Client: My target is the HPt domain-containing protein from Malikia granosa, and my binder is an antibody Fv.

Target: MEGRAMLQQYLASPGPHSLDAAPSASRQPAGLDGLVMNIVHGVAVCGDENAYRRILHQFLERYRAGVAEWRSAPADRGLVLDLAHQLKSVASYLGLERLAATAHEVDDPDASLEQIELAWQRLQATMTEALAAIAAFLSPPPGDSPG

Starting design: VH: EVQLVESGGGLIQPGGSLRLSCAASGLTLKYSQMSWVRQAPGKGLEWVSVIAYAGFTNYADSVKGRFTISRDNSKNTLYLQMNSLRAEDTAVYYCARFGRTDHSWGQGTLVTVSS VL: DIQMTQSPSSLSASVGDRVTITCQASQDIGDDLNWYQQKPGKAPKLLIYDASRLQTGVPSRFSGSGSGTDFTFTISSLQPEDIATYYCQQDKIIPLTFGQGTRLEIK

Predicted structure:
């Protein structure tokens, strides 16, 4: 149980640490040059804007609670890899390029648990910005009357 | 050991409904990406539907609006509700888990849609 | 949806032959490609994930290569037990689409 407690504390502490601990074991940190939300791509893949909006509603409502669950004890490497791989697929589909890139960093079967946990912190940041962008895209300004 | 056991297949007339079940053991469905994949007789594999972490779902265009994927985490069981069945839905339906480094498949359950 | 195109649709080879199957994705999928083997009457079995990573317990005569849109699956020395249908599947973007399959027969 000691490793579980250390892992929880580690996941809660953001760090600037690189995940390049072994020559072949980890992915390089993603450059965050991609779009938070590539709407043109998402609309094209979904077929039309209404379809895109419906799936974004689904994503927004379902993933906000899921992020909290990723920190439950015990955090194990297999679970984190599975969840990151799933998120990479969905984020890519929706045009959430920065989120997909950081999910890709976590999604590394060669990385150590420590390396994955540090990449996880970057993933949390891109998830926060993606959820905010989706919410803004789906919601008109409150109480706004066209002038 | 991961085991996935499908049930609920059978013969049904066009327009009918069936519910498929997939009982899982050796894994926790809540955190798993679970899919239904079907294979018509003599044909290839066709992805049908997915339910992923936190309940996110998606469907193939050919079944959208007619099929609903769901799960009961307390029973560790995945479901596929199939409504308005058509002859082209005739297939073996597999329950599959697509994990990062391990994939698991059931042995399939046959659905035949014929008058 | 990402379309996956396999080539050839079927192929016949002798024991000991080198067998090559190709798969082309309709858009860049990086290396998020899986190869499955399906024997008659059985569920599919994962052989290769991430385009080139051999699944635990899979014989080393199986291999995969490629990235982006073009992928190759190879059996270095065909064995009698390798008679099956082989599928590629992309897992970069849902829906996780499959190729149409390649049916492999032994001469």
């Amino acid at each position: 149980m000691e490793g579980r407690a250390m892992l929880q504390q580690y996941l809660a502490s953001p760090g600037p640490h690189s995940l390049d601990a072994a020559p072949s074991a980890s992915r390089q940190p993603a450059g965050l040059d991609g779009l938070v939300m590539n709407i043109v791509h998402g609309v094209a893949v979904c077929g039309d804007e209404n379809a895109y909006r419906r799936i974004l509603h689904q994503f927004l409502e379902r993933y906000r609670a899921g992020v909290a669950e990723w920190r439950s004890a015990p955090a194990d490497r297999g679970l984190v890899l599975d969840l990151a791989h799933q998120l990479k697929s969905v984020a890519s589909y929706l045009g959430l390029e920065r989120l997909a890139a950081t999910a890709h960093e976590v999604d590394d079967p060669d990385a150590s648990l420590e390396q994955i946990e540090l990449a996880w912190q970057r993933l949390q940041a891109t998830m926060t910005e993606a959820l905010a962008a989706i919410a803004a895209f789906l919601s008109p300004p409150p109480g706004d009357s066209p002038g | 050991e991961v085991q996935l056991v499908e049930s609920g297949g059978g013969l049904i007339q066009p327009g009918g409904s069936l519910r498929l079940s997939c009982a899982a053991s050796g894994l926790t469905l809540k955190y798993s990406q679970m899919s239904w994949v079907r294979q018509a007789p003599g044909k290839g594999l066709e992805w049908v539907s997915v339910i992923a972490y936190a309940g996110f779902t998606n469907y193939a265009d050919s079944v959208k609006g007619r099929f609903t994927i769901s799960r009961d985490n307390s029973k560790n069981t995945l479901y596929l509700q199939m409504n308005s069945l058509r002859a082209e839905d005739t297939a073996v339906y597999y329950c599959a888990r697509f994990g990062r480094t391990d994939h698991s498949w059931g042995q399939g359950t046959l659905v035949t849609v014929s008058s | 949806d990402i379309q996956m195109t396999q080539s050839p649709s079927s192929l016949s080879a002798s024991v000991g032959d080198r067998v090559t199957i190709t798969c082309q994705a309709s858009q860049d999928i990086g290396d998020d490609l899986n190869w499955y083997q399906q024997k008659p009457g059985k569920a599919p079995k994962l052989l290769i994930y991430d385009a080139s990573r051999l699944q635990t317990g899979v014989p080393s005569r199986f291999s995969g290569s490629g990235s982006g849109t073009d992928f190759t699956f190879t059996i270095s020395s065909l064995q009698p037990e390798d008679i099956a249908t082989y599928y590629c599947q992309q897992d970069k973007i849902i829906p996780l689409t499959f190729g149409q399959g390649t049916r492999l027969e032994i001469k």

How does it sit?

Consultant: All structures and binding effects here are computational predictions, with no measurements behind them. Numbering is sequential along each chain, heavy (HC) and light (LC).

The Fv covers a mostly helical surface. In CDR-H2, HC Phe56 rests on target Ile55, Gln58, Tyr63 and Val90, and HC Tyr53 on target Tyr63, Trp70 and Leu83. CDR-L3 lies along target Ser89, Ser92 and Tyr93. Salt bridges link HC Arg97, HC Arg100, LC Asp32 and LC Arg53 to target Asp82, Asp107, Lys88 and Asp110, respectively.

Client: Is complex formation favoured or disfavoured by HC G55A with HC F56G?

Consultant: Disfavoured, in the prediction. Glycine gives up the ring's hydrophobic contacts and only grazes target Pro14, HC Ala55 loses a faint touch on target Arg62, and the pose shifts. The missing ring is the likelier cause. The start remains the running best.

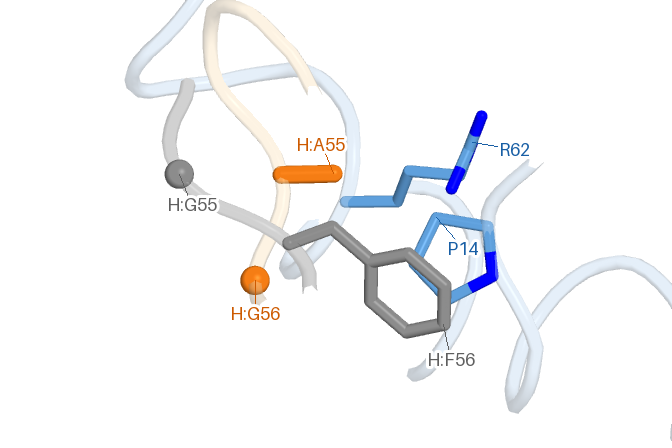
HC G55A and F56G near target Pro14 and Arg62, with the old binder overlaid on the new pose, old side chains gray, new ones orange and target residues blue. In every panel, a dashed line is a polar contact in that particular model; only those that persist from model to model count as bonds in the text.

Client: Is HC Y31Q a favourable change?

Consultant: Yes, it is predicted to be favourable, and becomes the running best. This CDR-H1 position still touches target Leu79, though a backbone hydrogen bond to target Gln86 goes. Elsewhere, HC Thr57 gains a hydrogen bond to target Gln58, and HC Asp102 no longer sits near the like-charged target Asp82. The benefit may therefore be indirect.

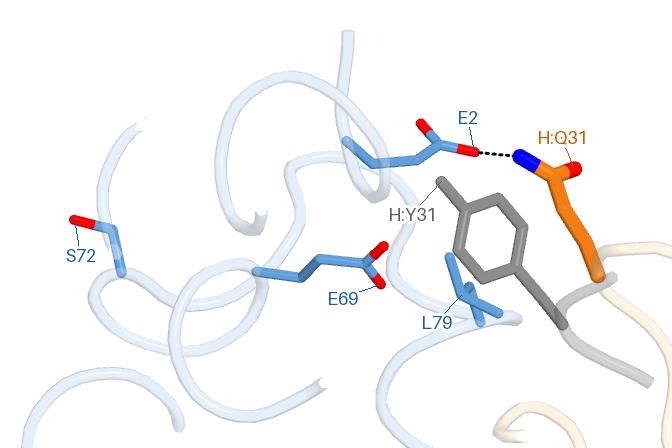
HC Y31Q with target Glu69, Ser72 and Leu79.

Client: Can I order HC F56L with LC G30R without losing binding?

Consultant: No, predicted binding drops sharply. Leucine keeps target Ile55, Phe59 and Val90 but loses Gln58 and Tyr63, so it seems to fill that patch less well. LC Arg30, replacing a glycine with no steady contact, reaches target His104 but brings positive charge near target Lys88. Either could contribute.

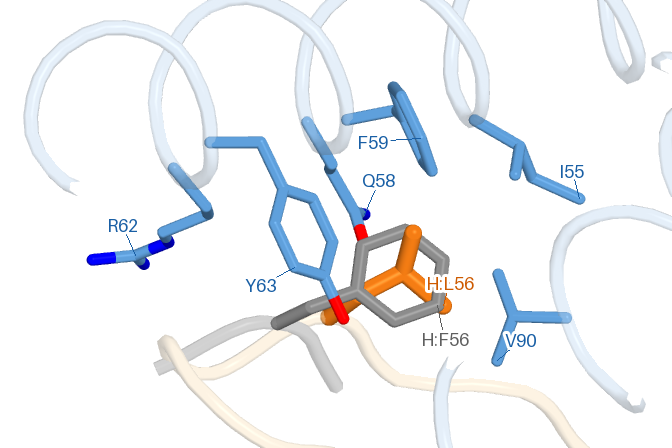
HC F56L among target Ile55, Gln58, Phe59, Tyr63 and Val90.

Client: What about HC Y53F with LC G30R: tighter, looser or the same?

Consultant: About the same, as modelled, so neither is kept. Without its hydroxyl, HC Phe53 loses the hydrogen bond to target Glu69 but still lies against Trp70 and Leu83. LC Arg30 hydrogen-bonds to target His104. Its being tolerated here points toward HC F56L as the previous variant's problem.

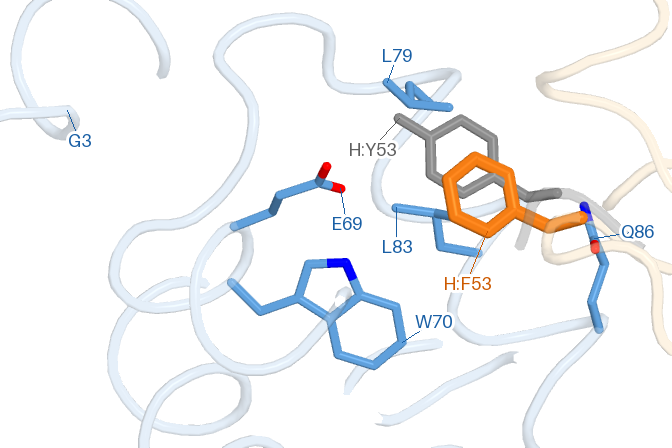
HC Y53F with target Glu69, Trp70, Leu83 and Gln86.

Client: Is the variant with HC Q33Y and HC F56M a weaker or stronger partner?

Consultant: Much weaker, the prediction says. HC Tyr33 touches target Gln86, as glutamine does. Methionine loses target Ile55 and Tyr63, and hydrogen bonds from HC Tyr53 and Thr57 go too. A flexible chain may be a poor substitute for a flat ring, though the mutations aren't separated.

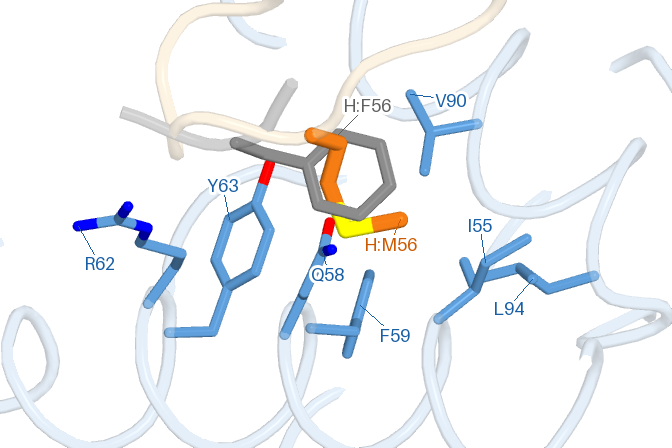
HC F56M among target Ile55, Gln58, Phe59, Tyr63 and Val90.

Client: Do HC G99L and LC R53Q together favour the complex?

Consultant: They are predicted to disfavour it. LC Gln53 loses arginine's salt bridge to target Asp110 and its contact with Pro109. HC Leu99 presses on target Asp82, which glycine only brushes, while HC Arg97 and Arg100 lose their salt bridge and backbone hydrogen bond to it. Both mutations plausibly disturb the pairing with this acidic region.

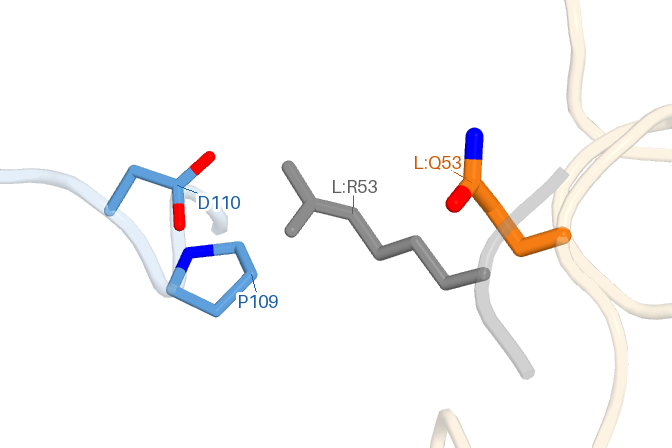
LC R53Q beside target Pro109 and Asp110.

Client: Would HC A54S with LC D91R be favourable?

Consultant: No, highly unfavourable in the prediction, with no reliable pose to inspect. In the running best, HC Ala54 touches target Arg62 and LC Asp91 hydrogen-bonds to target His85. Replacing that small acid with a long cation seems the more disruptive change, but that is inference.

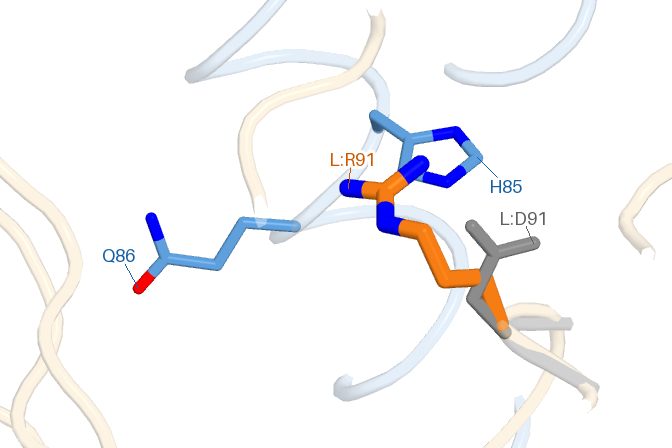
LC D91R overlaid on the earlier design's pose, near target His85 and Gln86.

Client: Can I order HC R97N with HC R100H without losing binding?

Consultant: Yes, predicted binding holds about steady, though the running best stays. HC Asn97 loses the salt bridge to target Asp82. HC His100 keeps the backbone hydrogen bond to Asp82, still touches target His85 and Pro109, and hydrogen-bonds to Asp107 in place of a salt bridge. Polar contact seems to suffice here.

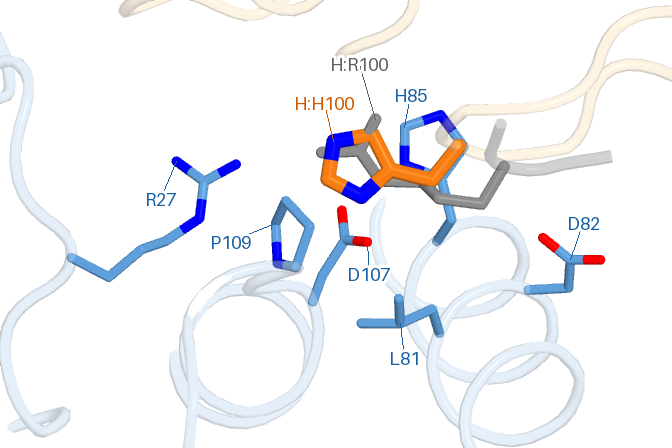
HC R100H with target Asp82, His85, Asp107 and Pro109.

Client: Your verdict on HC Y53H with LC D32R?

Consultant: Far looser, as computed, and the pose is uncertain. Histidine offers target Trp70 and Leu83 a smaller, more polar ring, while arginine puts a positive charge where LC Asp32 pairs with target Lys88. Either could explain it.

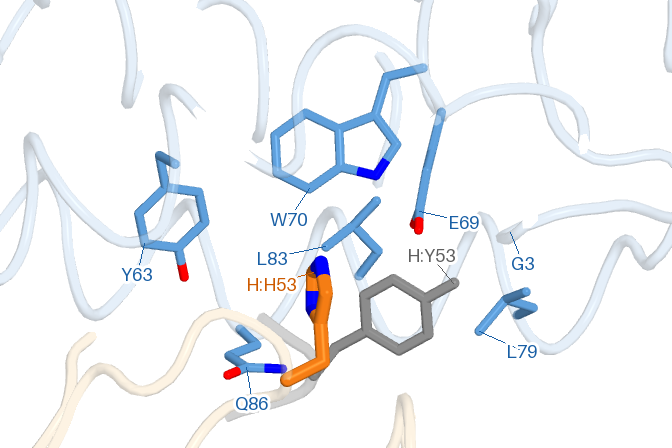
HC Y53H overlaid on the earlier design's pose, near target Glu69, Trp70 and Leu83.

Client: Do HC A52D and HC F56L make a weaker or stronger partner?

Consultant: Weaker, by the prediction. HC Asp52 hydrogen-bonds to target Tyr63, which alanine hardly reaches. But HC Leu56 again loses the ring's contact with that tyrosine, which may outweigh the new bond.

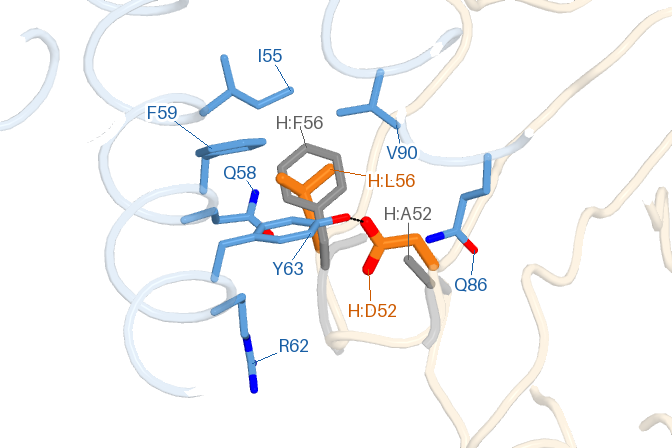
HC F56L and A52D with target Ile55, Phe59, Tyr63 and Val90.

Client: Is the complex favoured by HC F56L with LC I94F?

Consultant: It is predicted to be strongly disfavoured, and no dependable pose emerges. Besides the loss of the HC ring, phenylalanine may be too bulky where LC Ile94 fits against target Val90 and Tyr93.

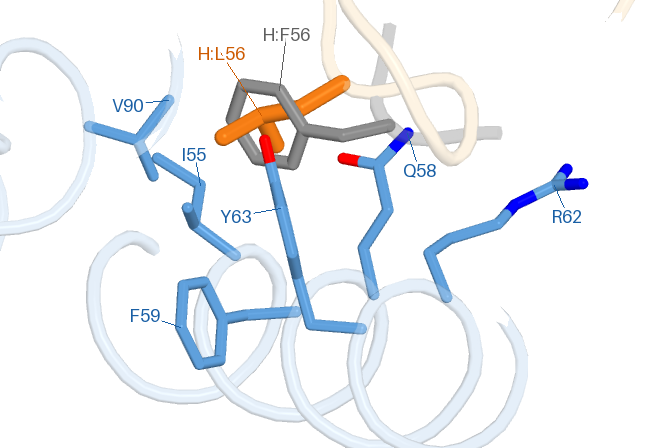
HC F56L with target Ile55, Phe59, Tyr63 and Val90.

Client: Is HC R100F with LC I93Y a favourable pair?

Consultant: No, the prediction is very unfavourable, without a trustworthy pose. Unlike arginine or histidine, a phenylalanine side chain cannot hydrogen-bond to target Asp107, which may matter. Tyrosine also adds bulk where LC Ile93 meets target Ser92 and Tyr93, so the blame is unresolved.

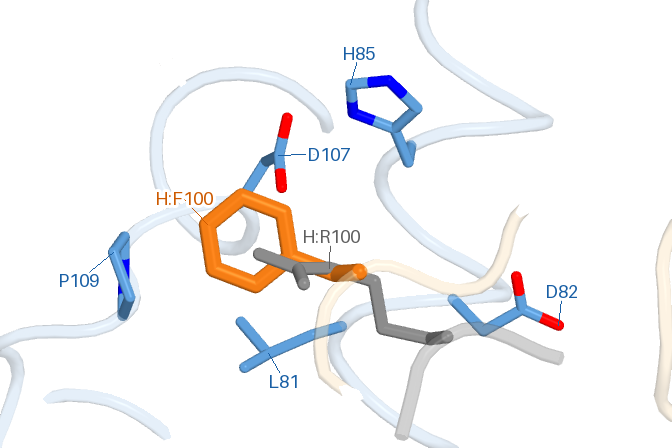
HC R100F with target Asp82, His85, Asp107 and Pro109.

Client: Could I order LC R53S with LC I94H and keep binding?

Consultant: No, expect a large drop. LC Ser53 loses target Pro109 and the Asp110 salt bridge. LC His94 keeps target Val90 and Tyr93 and adds backbone hydrogen bonds with Ser89, so its contacts don't explain the fall. The lost arginine is a suspect, as it is with LC R53Q.

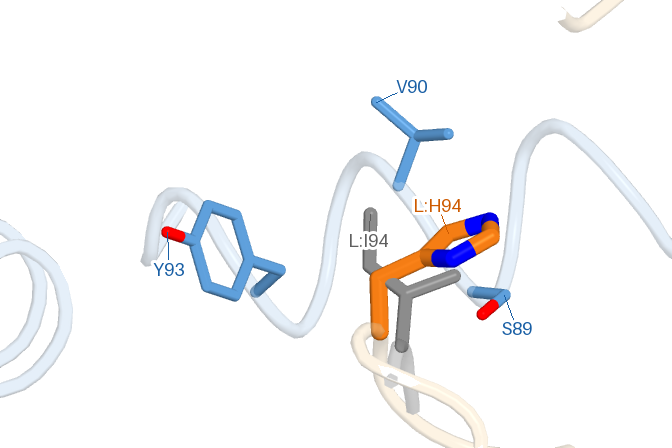
LC I94H with target Ser89, Val90 and Tyr93.

Client: Tighter, looser or the same with HC A52D and LC I93F?

Consultant: Tighter, as modelled, and this becomes the running best. HC Asp52 again hydrogen-bonds to target Tyr63, now with HC Phe56 retained. LC Phe93 keeps target Ser92 but loses Tyr93, and HC Tyr53 loses its bond to target Glu69. The aspartate's bond is the visible gain, though neither mutation is isolated.

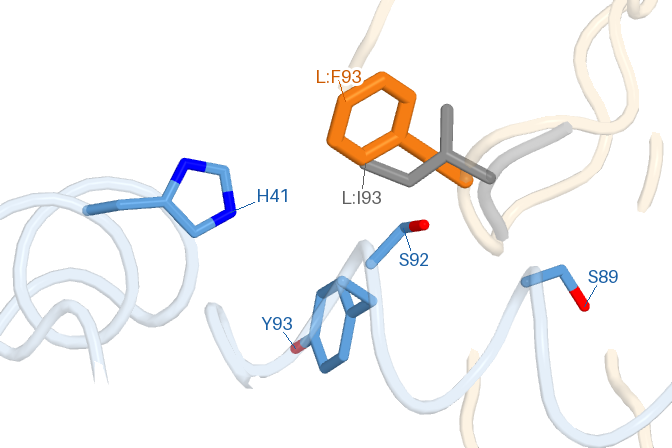
LC I93F with target His41, Ser92 and Tyr93.

Client: Is the HC Q31K and HC F56T variant weaker or stronger?

Consultant: Far weaker, it is predicted, with no convincing pose. Threonine is probably too small and polar to replace the ring against target Ile55, Phe59 and Val90. Lysine also introduces charge where HC Gln31 touches target Leu79.

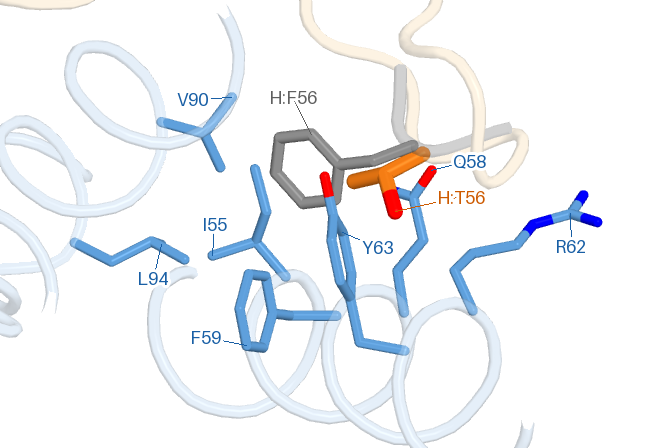
HC F56T overlaid on the earlier design's pose, near target Ile55, Phe59 and Val90.

Client: Do HC Y53F and LC P95I favour or disfavour the complex?

Consultant: They favour it in the prediction, and both join the running best. HC Phe53 keeps target Trp70, Leu83 and Gln86 and adds Tyr63; with the Glu69 bond already gone, dropping the hydroxyl probably costs little. LC Ile95 reaches target Tyr93, which proline doesn't steadily touch, and LC Phe93 now meets it too. Closer hydrophobic packing at both sites may explain the gain.

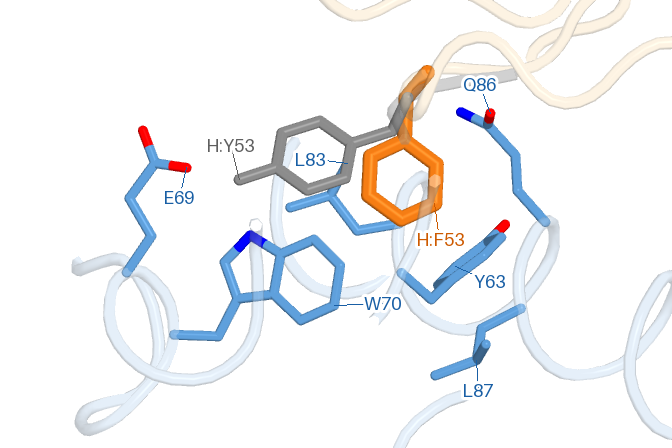
HC Y53F with target Tyr63, Trp70, Leu83 and Gln86.

Client: Is HC S32G with HC G55A favourable?

Consultant: It is predicted to be about neutral, and isn't kept. HC position 32 only skims target Gln86 either way. HC Ala55 keeps the backbone hydrogen bond to target Arg62 and adds packing there, while HC Arg100 loses target Pro109. This tolerance suggests that HC F56G drives the first variant's loss.

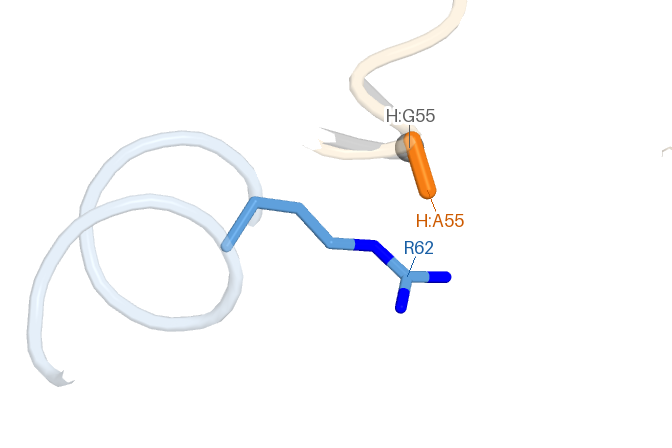
HC G55A beside target Arg62.

Client: Which design is best overall?

Consultant: The one carrying HC Y31Q, A52D and Y53F with LC I93F and P95I. Its predicted binding is far better than the start's, and its interface is modelled with confidence.

Final design: VH: EVQLVESGGGLIQPGGSLRLSCAASGLTLKQSQMSWVRQAPGKGLEWVSVIDFAGFTNYADSVKGRFTISRDNSKNTLYLQMNSLRAEDTAVYYCARFGRTDHSWGQGTLVTVSS VL: DIQMTQSPSSLSASVGDRVTITCQASQDIGDDLNWYQQKPGKAPKLLIYDASRLQTGVPSRFSGSGSGTDFTFTISSLQPEDIATYYCQQDKFIILTFGQGTRLEIK

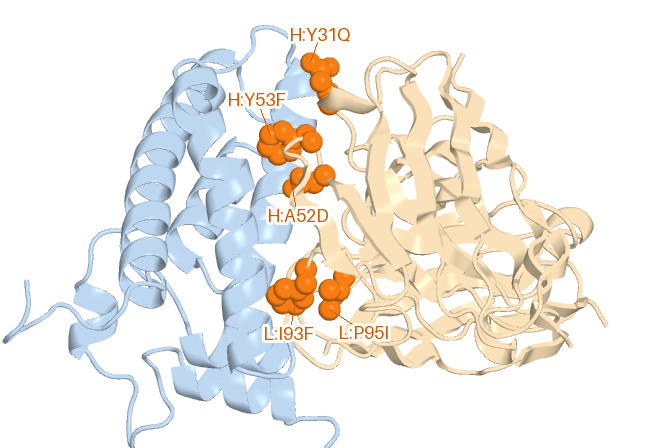
The whole final complex, with the target pale blue, the binder pale orange and side chains that differ from the start as orange spheres.

Client: So what does this target want from a binder?

Consultant: The predictions favour phenylalanine at HC 56, against target Ile55, Phe59, Tyr63 and Val90. Every variant replacing it fares worse, though each has a second mutation. They also favour a hydrophobic ring at HC 53 against target Trp70 and Leu83, aspartate at HC 52 for target Tyr63, and glutamine over tyrosine at HC 31. Around target Tyr93, they favour hydrophobic LC Phe93, Ile94 and Ile95.

On the polar side, they support arginine or histidine at HC 100 for target Asp107, LC Arg53 for target Asp110, and LC Asp32 and Asp91 for target Lys88 and His85. On the evidence of paired mutations, avoid reversing those acids' charges, removing LC Arg53, putting rings at LC 94, or placing hydrophobic bulk at HC 99 or 100.